# A nanobody against a CsgD-family transcriptional regulator

The target was a CsgD-family DNA-binding transcriptional regulator from the Rhizobium/Agrobacterium group, possibly a single domain of it. The site was a largely helical surface mixing hydrophobic and charged side chains.

Target sequence: MSVIIEVGGSAVSAPYLSPCEKTCLLMIAEGQTLAEIGLALDLRESEVESVLSAAGEKLGAHSRLHAISLAMLKGHLDYENAKPD

The binder was a nanobody of 120 residues, with three binding loops, CDR1 to CDR3.

Starting sequence: DVQLVESGGGLVQPGGSLRLSCAASGDISGVLTMGWYRQAPGKQRELVATISSGGSTLYADSVKGRFTISRDNAKNTVYLQMNSLRPEDTAVYYCNALLRRSGGRIARYWGQGTLVTVSS

This is the structural model for those sequences.
């Protein structure tokens, strides 16, 4: 079985994260708390926890750090600072 | 692009008050939150207060009851009223904005920072 690396394309063999799941994982990776994430997305902390758990299950992660690492490795996280020149 | 300009920092005695302002300009559509973070020498940047586009607020435990965040939608400006200031509030205070952009992306912008020094 070859390792499939998809750059900019669809990864049919990998789970798709919802926009909400991607956003929650990115914000956790930036060090934001569940409360901060909930405020930004108009969600309760329990809902943020559910979204993160769903994302982790889709990724096969054993921890939140593992979920972030897997999401980055598979290209699921998009992050935009101020545009570079 | 988005520009955030802080003002209102300075030197104040313990127990005093300051009001910080942060004016946002540029492509400010899609704002999710605006708020204040602070960084003291040798420490990591930490959340102080944030306000959502819907007006909901969140405060760090260390400032609850002493600091109040508010916004003026007409001026695209957020304020941080800091009362009962303590030496441990000494830090550079940074305005922060989090925006939703097209394609489901998240953009984060920071101001230049304004120094608050609480010292007798």
């Amino acid at each position: 079985m070859s390792v499939i690396i998809e750059v900019g394309g669809s990864a049919v063999s990998a789970p798709y994260l919802s926009p909400c799941e991607k956003t929650c994982l990115l914000m956790i990776a930036e060090g934001q708390t569940l409360a901060e994430i909930g405020l930004a997305l108009d969600l309760r902390e329990s809902e943020v926890e559910s979204v993160l758990s769903a994302a982790g299950e889709k990724l096969g992660a054993h921890s939140r750090l593992h979920a972030i690492s897997l999401a980055m490795l598979k290209g699921h996280l998009d992050y935009e600072n101020a545009k570079p020149d | 692009d988005v520009q955030l300009v802080e003002s209102g920092g300075g030197l104040v005695q313990p127990g005093g008050s300051l009001r910080l302002s942060c004016a946002a300009s540029g492509d400010i559509s899609g704002v999710l939150t605006m708020g204040w973070y602070r960084q003291a020498p040798g420490k990591q940047r930490e959340l102080v207060a944030t306000i959502s586009s819907g007006g909901s607020t969140l405060y760090a435990d260390s400032v609850k009851g002493r600091f109040t965040i508010s916004r003026d939608n007409a001026k695209n400006t957020v304020y941080l009223q800091m009362n009962s200031l303590r030496p441990e509030d000494t830090a550079v205070y940074y305005c922060n904005a989090l925006l939703r952009r097209s394609g489901g992306r998240i953009a984060r912008y920071w101001g230049q920072g304004t120094l608050v020094t609480v010292s007798s």

Numbering runs sequentially along each chain, without an antibody scheme. Every structure and outcome here was computed, and nothing was measured. Each variant was made from the best design so far, called the parent, and compared with it.

## The CDR2 loop

The starting design had no reliable pose, so its residues had no contacts to assign. The first variant combined Ser52Glu and Ser56Leu in CDR2, and was predicted to be a weaker binder than the parent. It remained without a reliable pose, leaving no structural explanation.

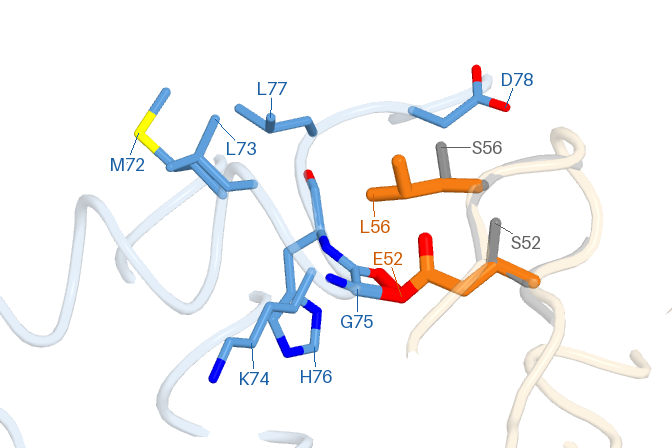
Ser52Glu and Ser56Leu near target Met72 to Asp78, with the parent laid onto the new pose, old side chains gray, new ones orange and target residues blue. In every panel, a dashed line is a polar contact in that particular model; the discussion ignores those that don't recur across predictions.

Ile51Val and Ser56Asn made milder changes to the same loop. The pair left the modelled stability of the complex about the same. The pose was still uncertain, and the parent was kept.

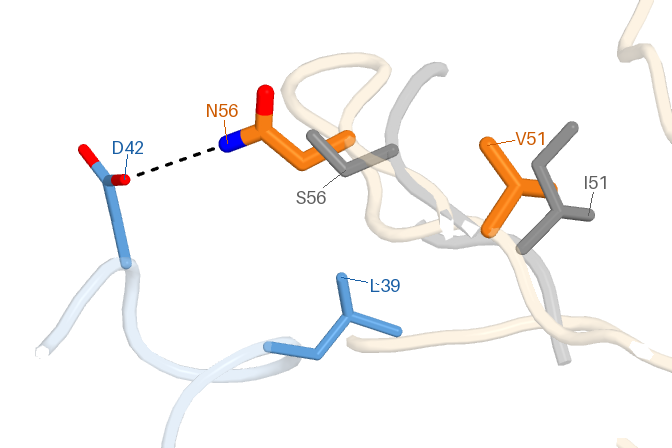
Ile51Val and Ser56Asn near target Leu39 and Asp42.

## CDR3 and CDR1

Thr33Val in CDR1 came with Arg105Tyr in CDR3. In this binder, the two replacements reduced predicted binding. No convincing pose appeared, and their effects could not be separated.

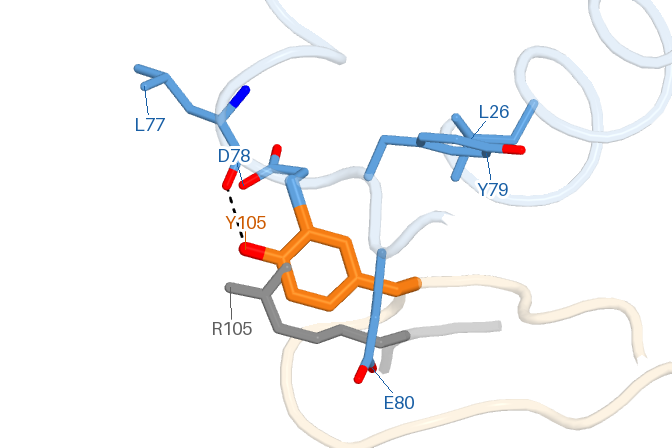
Arg105Tyr near target Leu26, Asp78, Tyr79 and Glu80.

Arg105Gly, alone, removed the side chain at that CDR3 position. This variant was predicted to be a far stronger binder and became the parent. It had a defined pose, although Gly105 itself only grazed target Thr23, Leu26 and Asp78. On either side, binder Gly104 and Ile106 hydrogen-bonded to the target's backbone. Glycine probably gave the loop the room or flexibility to lie this close, which neither arginine nor tyrosine would offer.

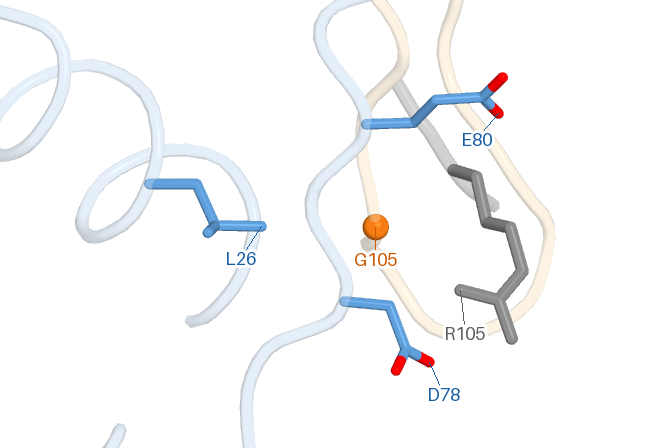
Arg105Gly near target Leu26, Asp78 and Glu80.

Gly104Ser and Ile106Met changed those two neighbours. Gly104 had made backbone hydrogen bonds with target Thr23, while Ile106 had packed against target Leu26 and Tyr79 and bonded to the backbone of Asp78 and Glu80. The pair destabilized the modelled complex. Met106 kept those contacts and added target Met27, but Ser104 rested on target Pro19 and Lys22 without the Thr23 bonds. Binder Leu32 and Ser56 also lost their packing, suggesting that the whole nanobody had shifted.

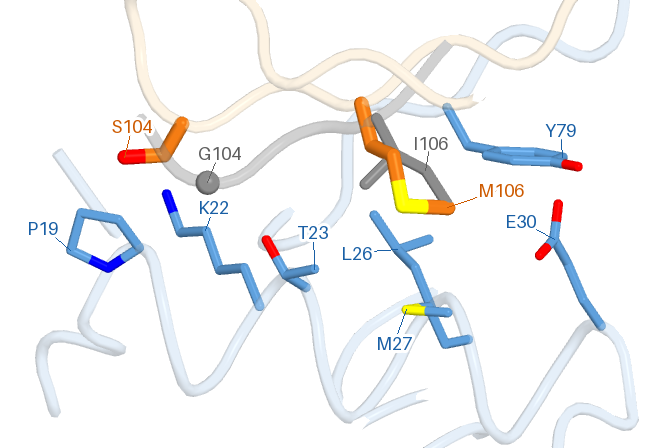
Gly104Ser and Ile106Met near target Pro19, Lys22, Thr23, Leu26, Met27 and Tyr79.

Gly104Met put a longer side chain at the position bonded to target Thr23, and Ala107Ser changed a residue resting on target Glu80. Together they greatly reduced predicted binding. The pose became unreliable, perhaps because methionine crowded the backbone contact, though the serine may have contributed.

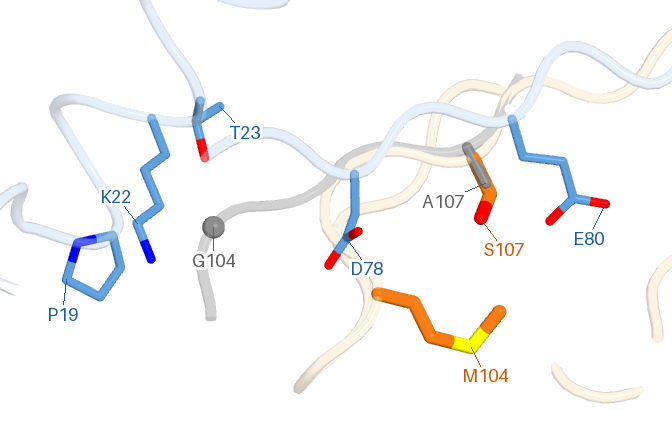
Gly104Met and Ala107Ser laid onto the parent's pose, near target Pro19, Lys22, Thr23, Asp78 and Glu80.

Arg101His and Tyr109Ile replaced a salt bridge with target Glu80 and packing on target Ala82. The variant was predicted to be comparable to the parent, which was kept. His101 made no lasting contact and Ile109 only brushed Ala82. However, binder Arg100 now packed on target Thr23, and binder Asp1 no longer sat near the like-charged Glu80. Either these changes compensated or the original contacts were worth little.

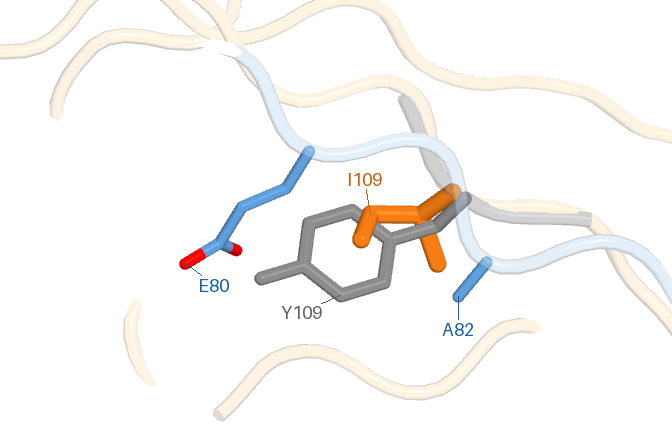
Tyr109Ile near target Glu80 and Ala82.

Leu32Ile altered a CDR1 residue packed against target Leu41, while Arg101Tyr again changed the partner of target Glu80. The pair greatly destabilized the modelled complex, and no dependable pose remained. Since the histidine variant had managed without the salt bridge, tyrosine's bulk or isoleucine's different branching seemed likelier causes.

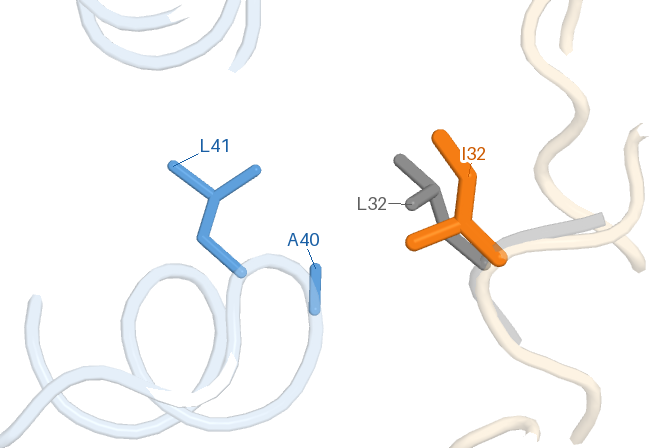
Leu32Ile near target Ala40 and Leu41.

Gly103Asp added a negative charge where the binder had lightly touched target Pro19 and Lys22. It reduced predicted binding. Asp103 found no steady partner. Binder Arg100 gained a hydrogen bond to target Thr23, but Gly104 lost its bond to that residue's backbone, and binder Leu32 and Ser56 lost their packing. The loop probably needed glycine's freedom here to position Gly104.

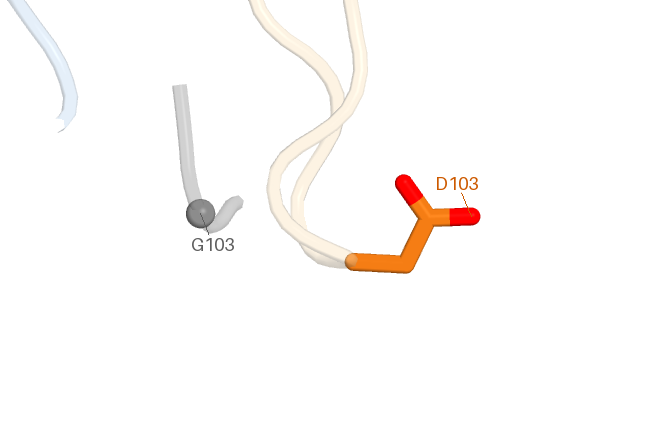
Gly103Asp, with the parent laid onto the new pose and no target residue close enough to draw.

Ala107Phe placed an aromatic ring where a methyl group had met target Glu80. The variant was predicted to be a far weaker binder, and it had no reliable pose. With the adjoining backbone bonded to the target, there was probably little space for a ring.

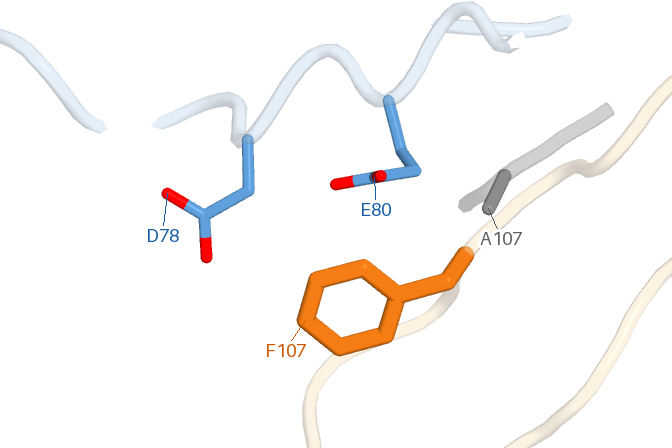
Ala107Phe near target Asp78 and Glu80.

## CDR2 and the surface around target Leu39

Ser56Arg changed a CDR2 residue packed on target Leu39, and Arg100Leu changed a CDR3 residue that grazed target Thr23 and Leu41. The pair stabilized the modelled complex, and this variant became the parent. Arg56 kept the Leu39 packing, formed a salt bridge with target Asp42 and hydrogen-bonded to the backbone of target Gly38. Leu100 packed on Thr23, while binder Arg108 lost its packing on target Glu30. Arginine's long, positively tipped side chain suited a leucine lying beside an acid, but the gain could have come from either replacement.

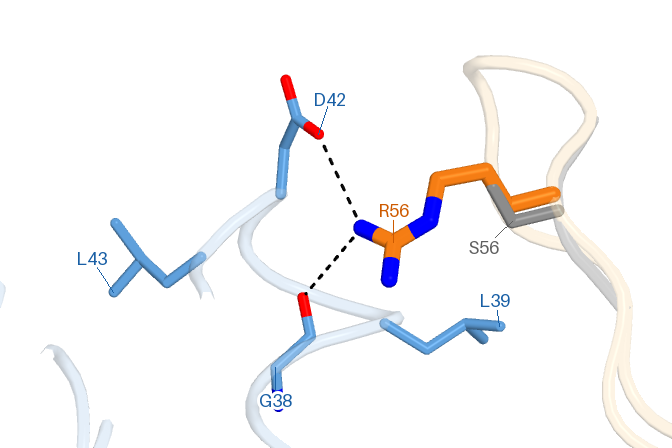
Ser56Arg near target Gly38, Leu39, Asp42 and Leu43.

Thr33His and Ile51Leu replaced residues that had packed on target Ala40 and skimmed target Leu39, respectively. In this binder, they greatly reduced predicted binding, and the pose became uncertain. Histidine may have been too large to sit against Ala40, or leucine may have disturbed the base of CDR2.

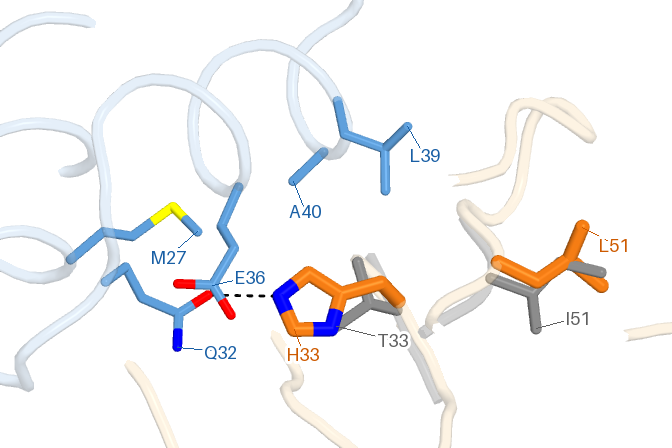
Thr33His and Ile51Leu near target Met27, Gln32, Glu36, Leu39 and Ala40.

## The CDR3 and CDR2 sides of the interface

Gly104Trp was paired with Arg108Lys. Gly104 had bonded to target Thr23. Arg108 had formed a salt bridge with target Glu30, packed on target Asn81 and made backbone bonds with target Glu80 and Ala82. The variant was predicted to be a far weaker binder and lacked a reliable pose. Tryptophan would be hard to fit at so close a contact, although the lysine was also a suspect.

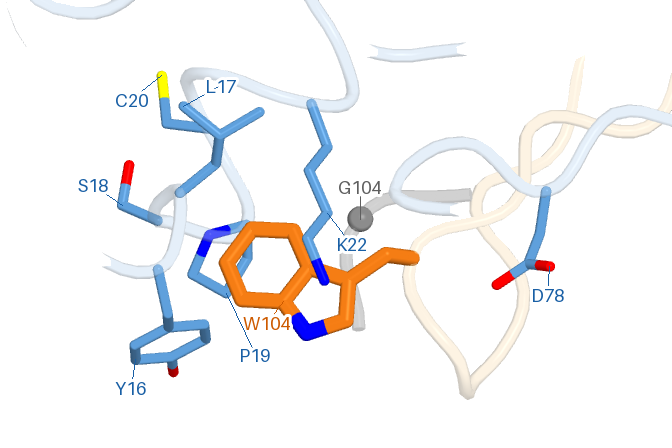
Gly104Trp laid onto the parent's pose, near target Tyr16 to Cys20, Lys22 and Asp78.

Arg108Lys appeared again with Ser52Pro, which changed a residue packed on target Leu39. This pair greatly destabilized the modelled complex, leaving no trustworthy pose. Lysine keeps arginine's charge but has less reach and fewer ways to hydrogen-bond, while proline constrains the backbone. Either could have been responsible.

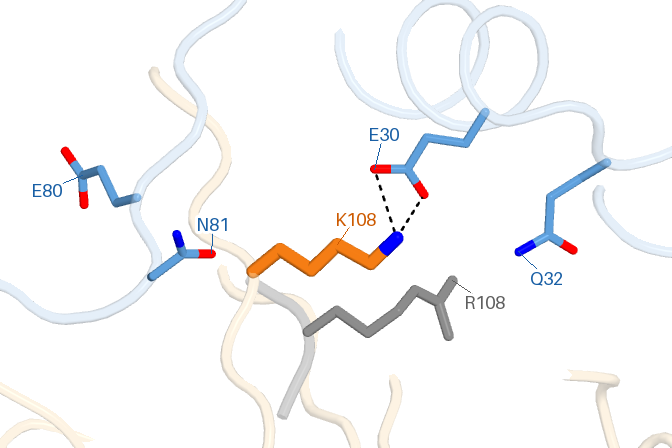
Arg108Lys near target Glu30, Gln32, Glu80 and Asn81.

Gly103Asp was then made in the current parent, where the glycine still grazed target Pro19 and Lys22. It greatly reduced predicted binding. Asp103 lay near the like-charged target Asp78, and binder Gly104 and Leu100 lost their contacts with target Thr23. Repulsion probably added to the loop disturbance seen earlier.

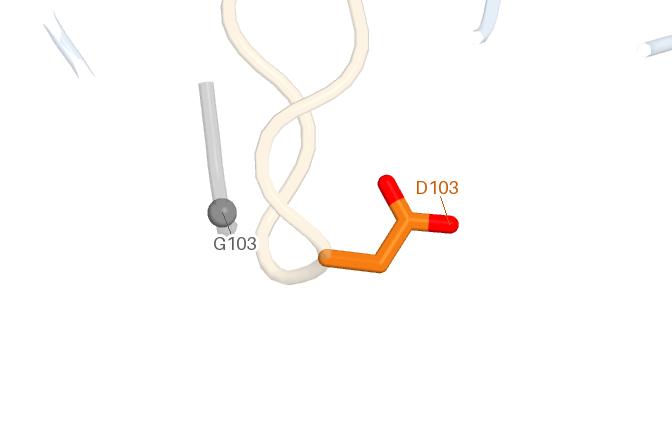
Gly103Asp in the later parent, which is laid onto the new pose, with no target residue close enough to draw.

Thr33Asn changed the residue on target Ala40, and Arg56Tyr changed the one engaging target Gly38, Leu39 and Asp42. The variant was predicted to be a far weaker binder, with no settled pose. Tyrosine could not form the salt bridge, and asparagine lacked threonine's methyl group for packing, so both were plausible causes.

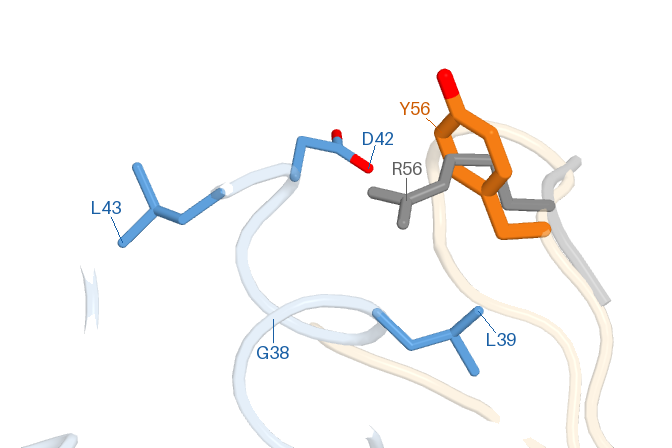
Arg56Tyr, from the variant with Thr33Asn, near target Gly38, Leu39, Asp42 and Leu43.

Arg56Tyr was next combined with Gly104Val, altering the partners of target Asp42 and Thr23 together. They greatly destabilized the modelled complex, and the pose was again unreliable. Beyond the missing charge, valine's branched side chain may have obstructed the close approach to Thr23.

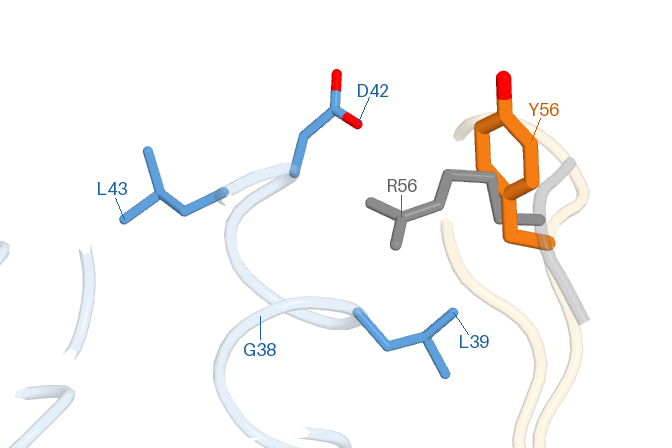
Arg56Tyr, from the variant with Gly104Val, near target Gly38, Leu39, Asp42 and Leu43.

Arg56Thr shortened the residue reaching target Asp42, while Gly105Arg restored the starting residue where glycine had brushed target Leu26 and Asp78. In this binder, the pair greatly reduced predicted binding. As in the starting design, no reliable pose emerged. Arg105 may have been enough to cause this, whatever the threonine cost.

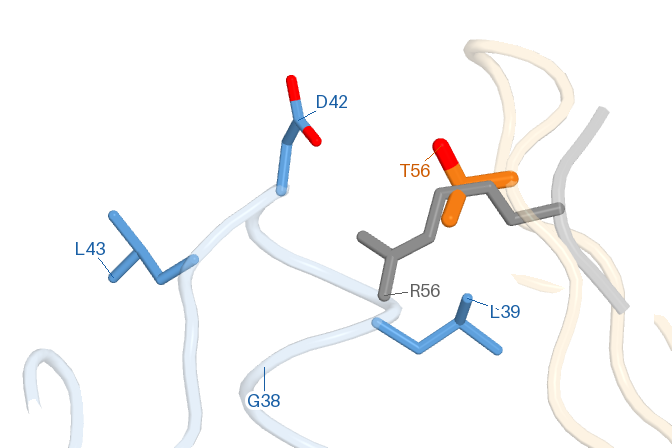
Arg56Thr near target Gly38, Leu39, Asp42 and Leu43.

## The middle of the interface

Gly30Asn changed a CDR1 residue with no steady target contact, and Leu98Phe enlarged a CDR3 residue packed on target Met27. The variant was predicted to be a stronger binder and became the parent. Asn30 still made no lasting contact, but Phe98 covered target Met27, Glu30 and Gln32. Binder Tyr37 gained a hydrogen bond to Gln32, Ile106 reached Met27, and Arg108 bonded to the backbone of Glu30. In exchange, Leu100 left target Thr23, and the binder's backbone bonds from Ile106 to target Asp78 and from Arg108 to target Glu80 disappeared. The ring probably filled the centre better, though an indirect effect of Asn30 could not be excluded.

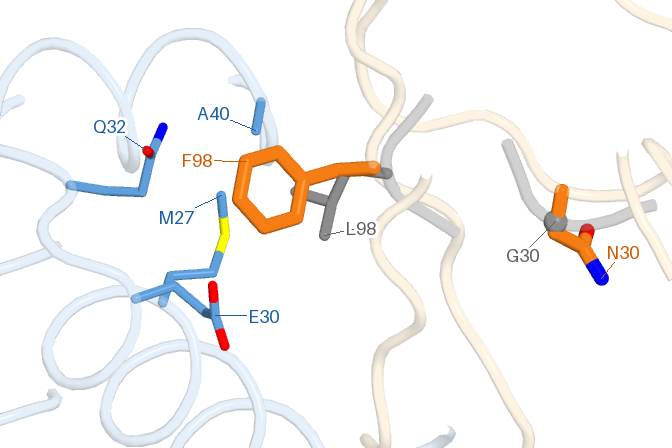
Leu98Phe and Gly30Asn, with target Met27, Glu30, Gln32 and Ala40.

## The whole interface

That variant was the best overall, carrying Gly30Asn, Ser56Arg, Leu98Phe, Arg100Leu and Arg105Gly. It was predicted to bind far better than the start, with moderate confidence in the modelled interface.

Final sequence: DVQLVESGGGLVQPGGSLRLSCAASGDISNVLTMGWYRQAPGKQRELVATISSGGRTLYADSVKGRFTISRDNAKNTVYLQMNSLRPEDTAVYYCNAFLLRSGGGIARYWGQGTLVTVSS

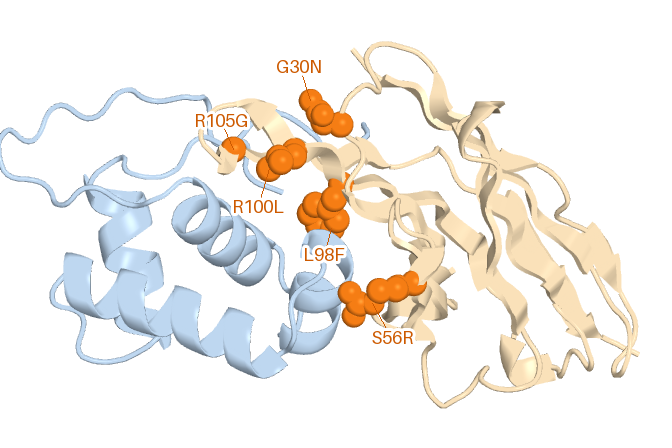
The final complex, with the target pale blue, the binder pale orange and side chains that differ from the start as orange spheres.

The predictions favored a CDR3 with glycines at 103 to 105, letting the backbone of Gly104 bond to target Thr23. The evidence was clearest at 103 and 105, which were changed singly. They also favored hydrophobic residues in the centre, with binder Phe98 on target Met27 and Ile106 on target Leu26 and Met27. Binder Arg56 and Arg108 paired with target Asp42 and Glu30, although neither was tested alone.

Compact binder residues completed the fit, with Thr33 on target Ala40, and Thr50 and Ser52 on target Leu39. Binder Leu47 and Leu58 covered target Glu36, and the framework's Tyr37 bonded to target Gln32. The predictions argued against an acid at binder position 103, a large side chain at 105 or 107 and, less certainly, any side chain at 104 or giving up either Arg56 or Arg108.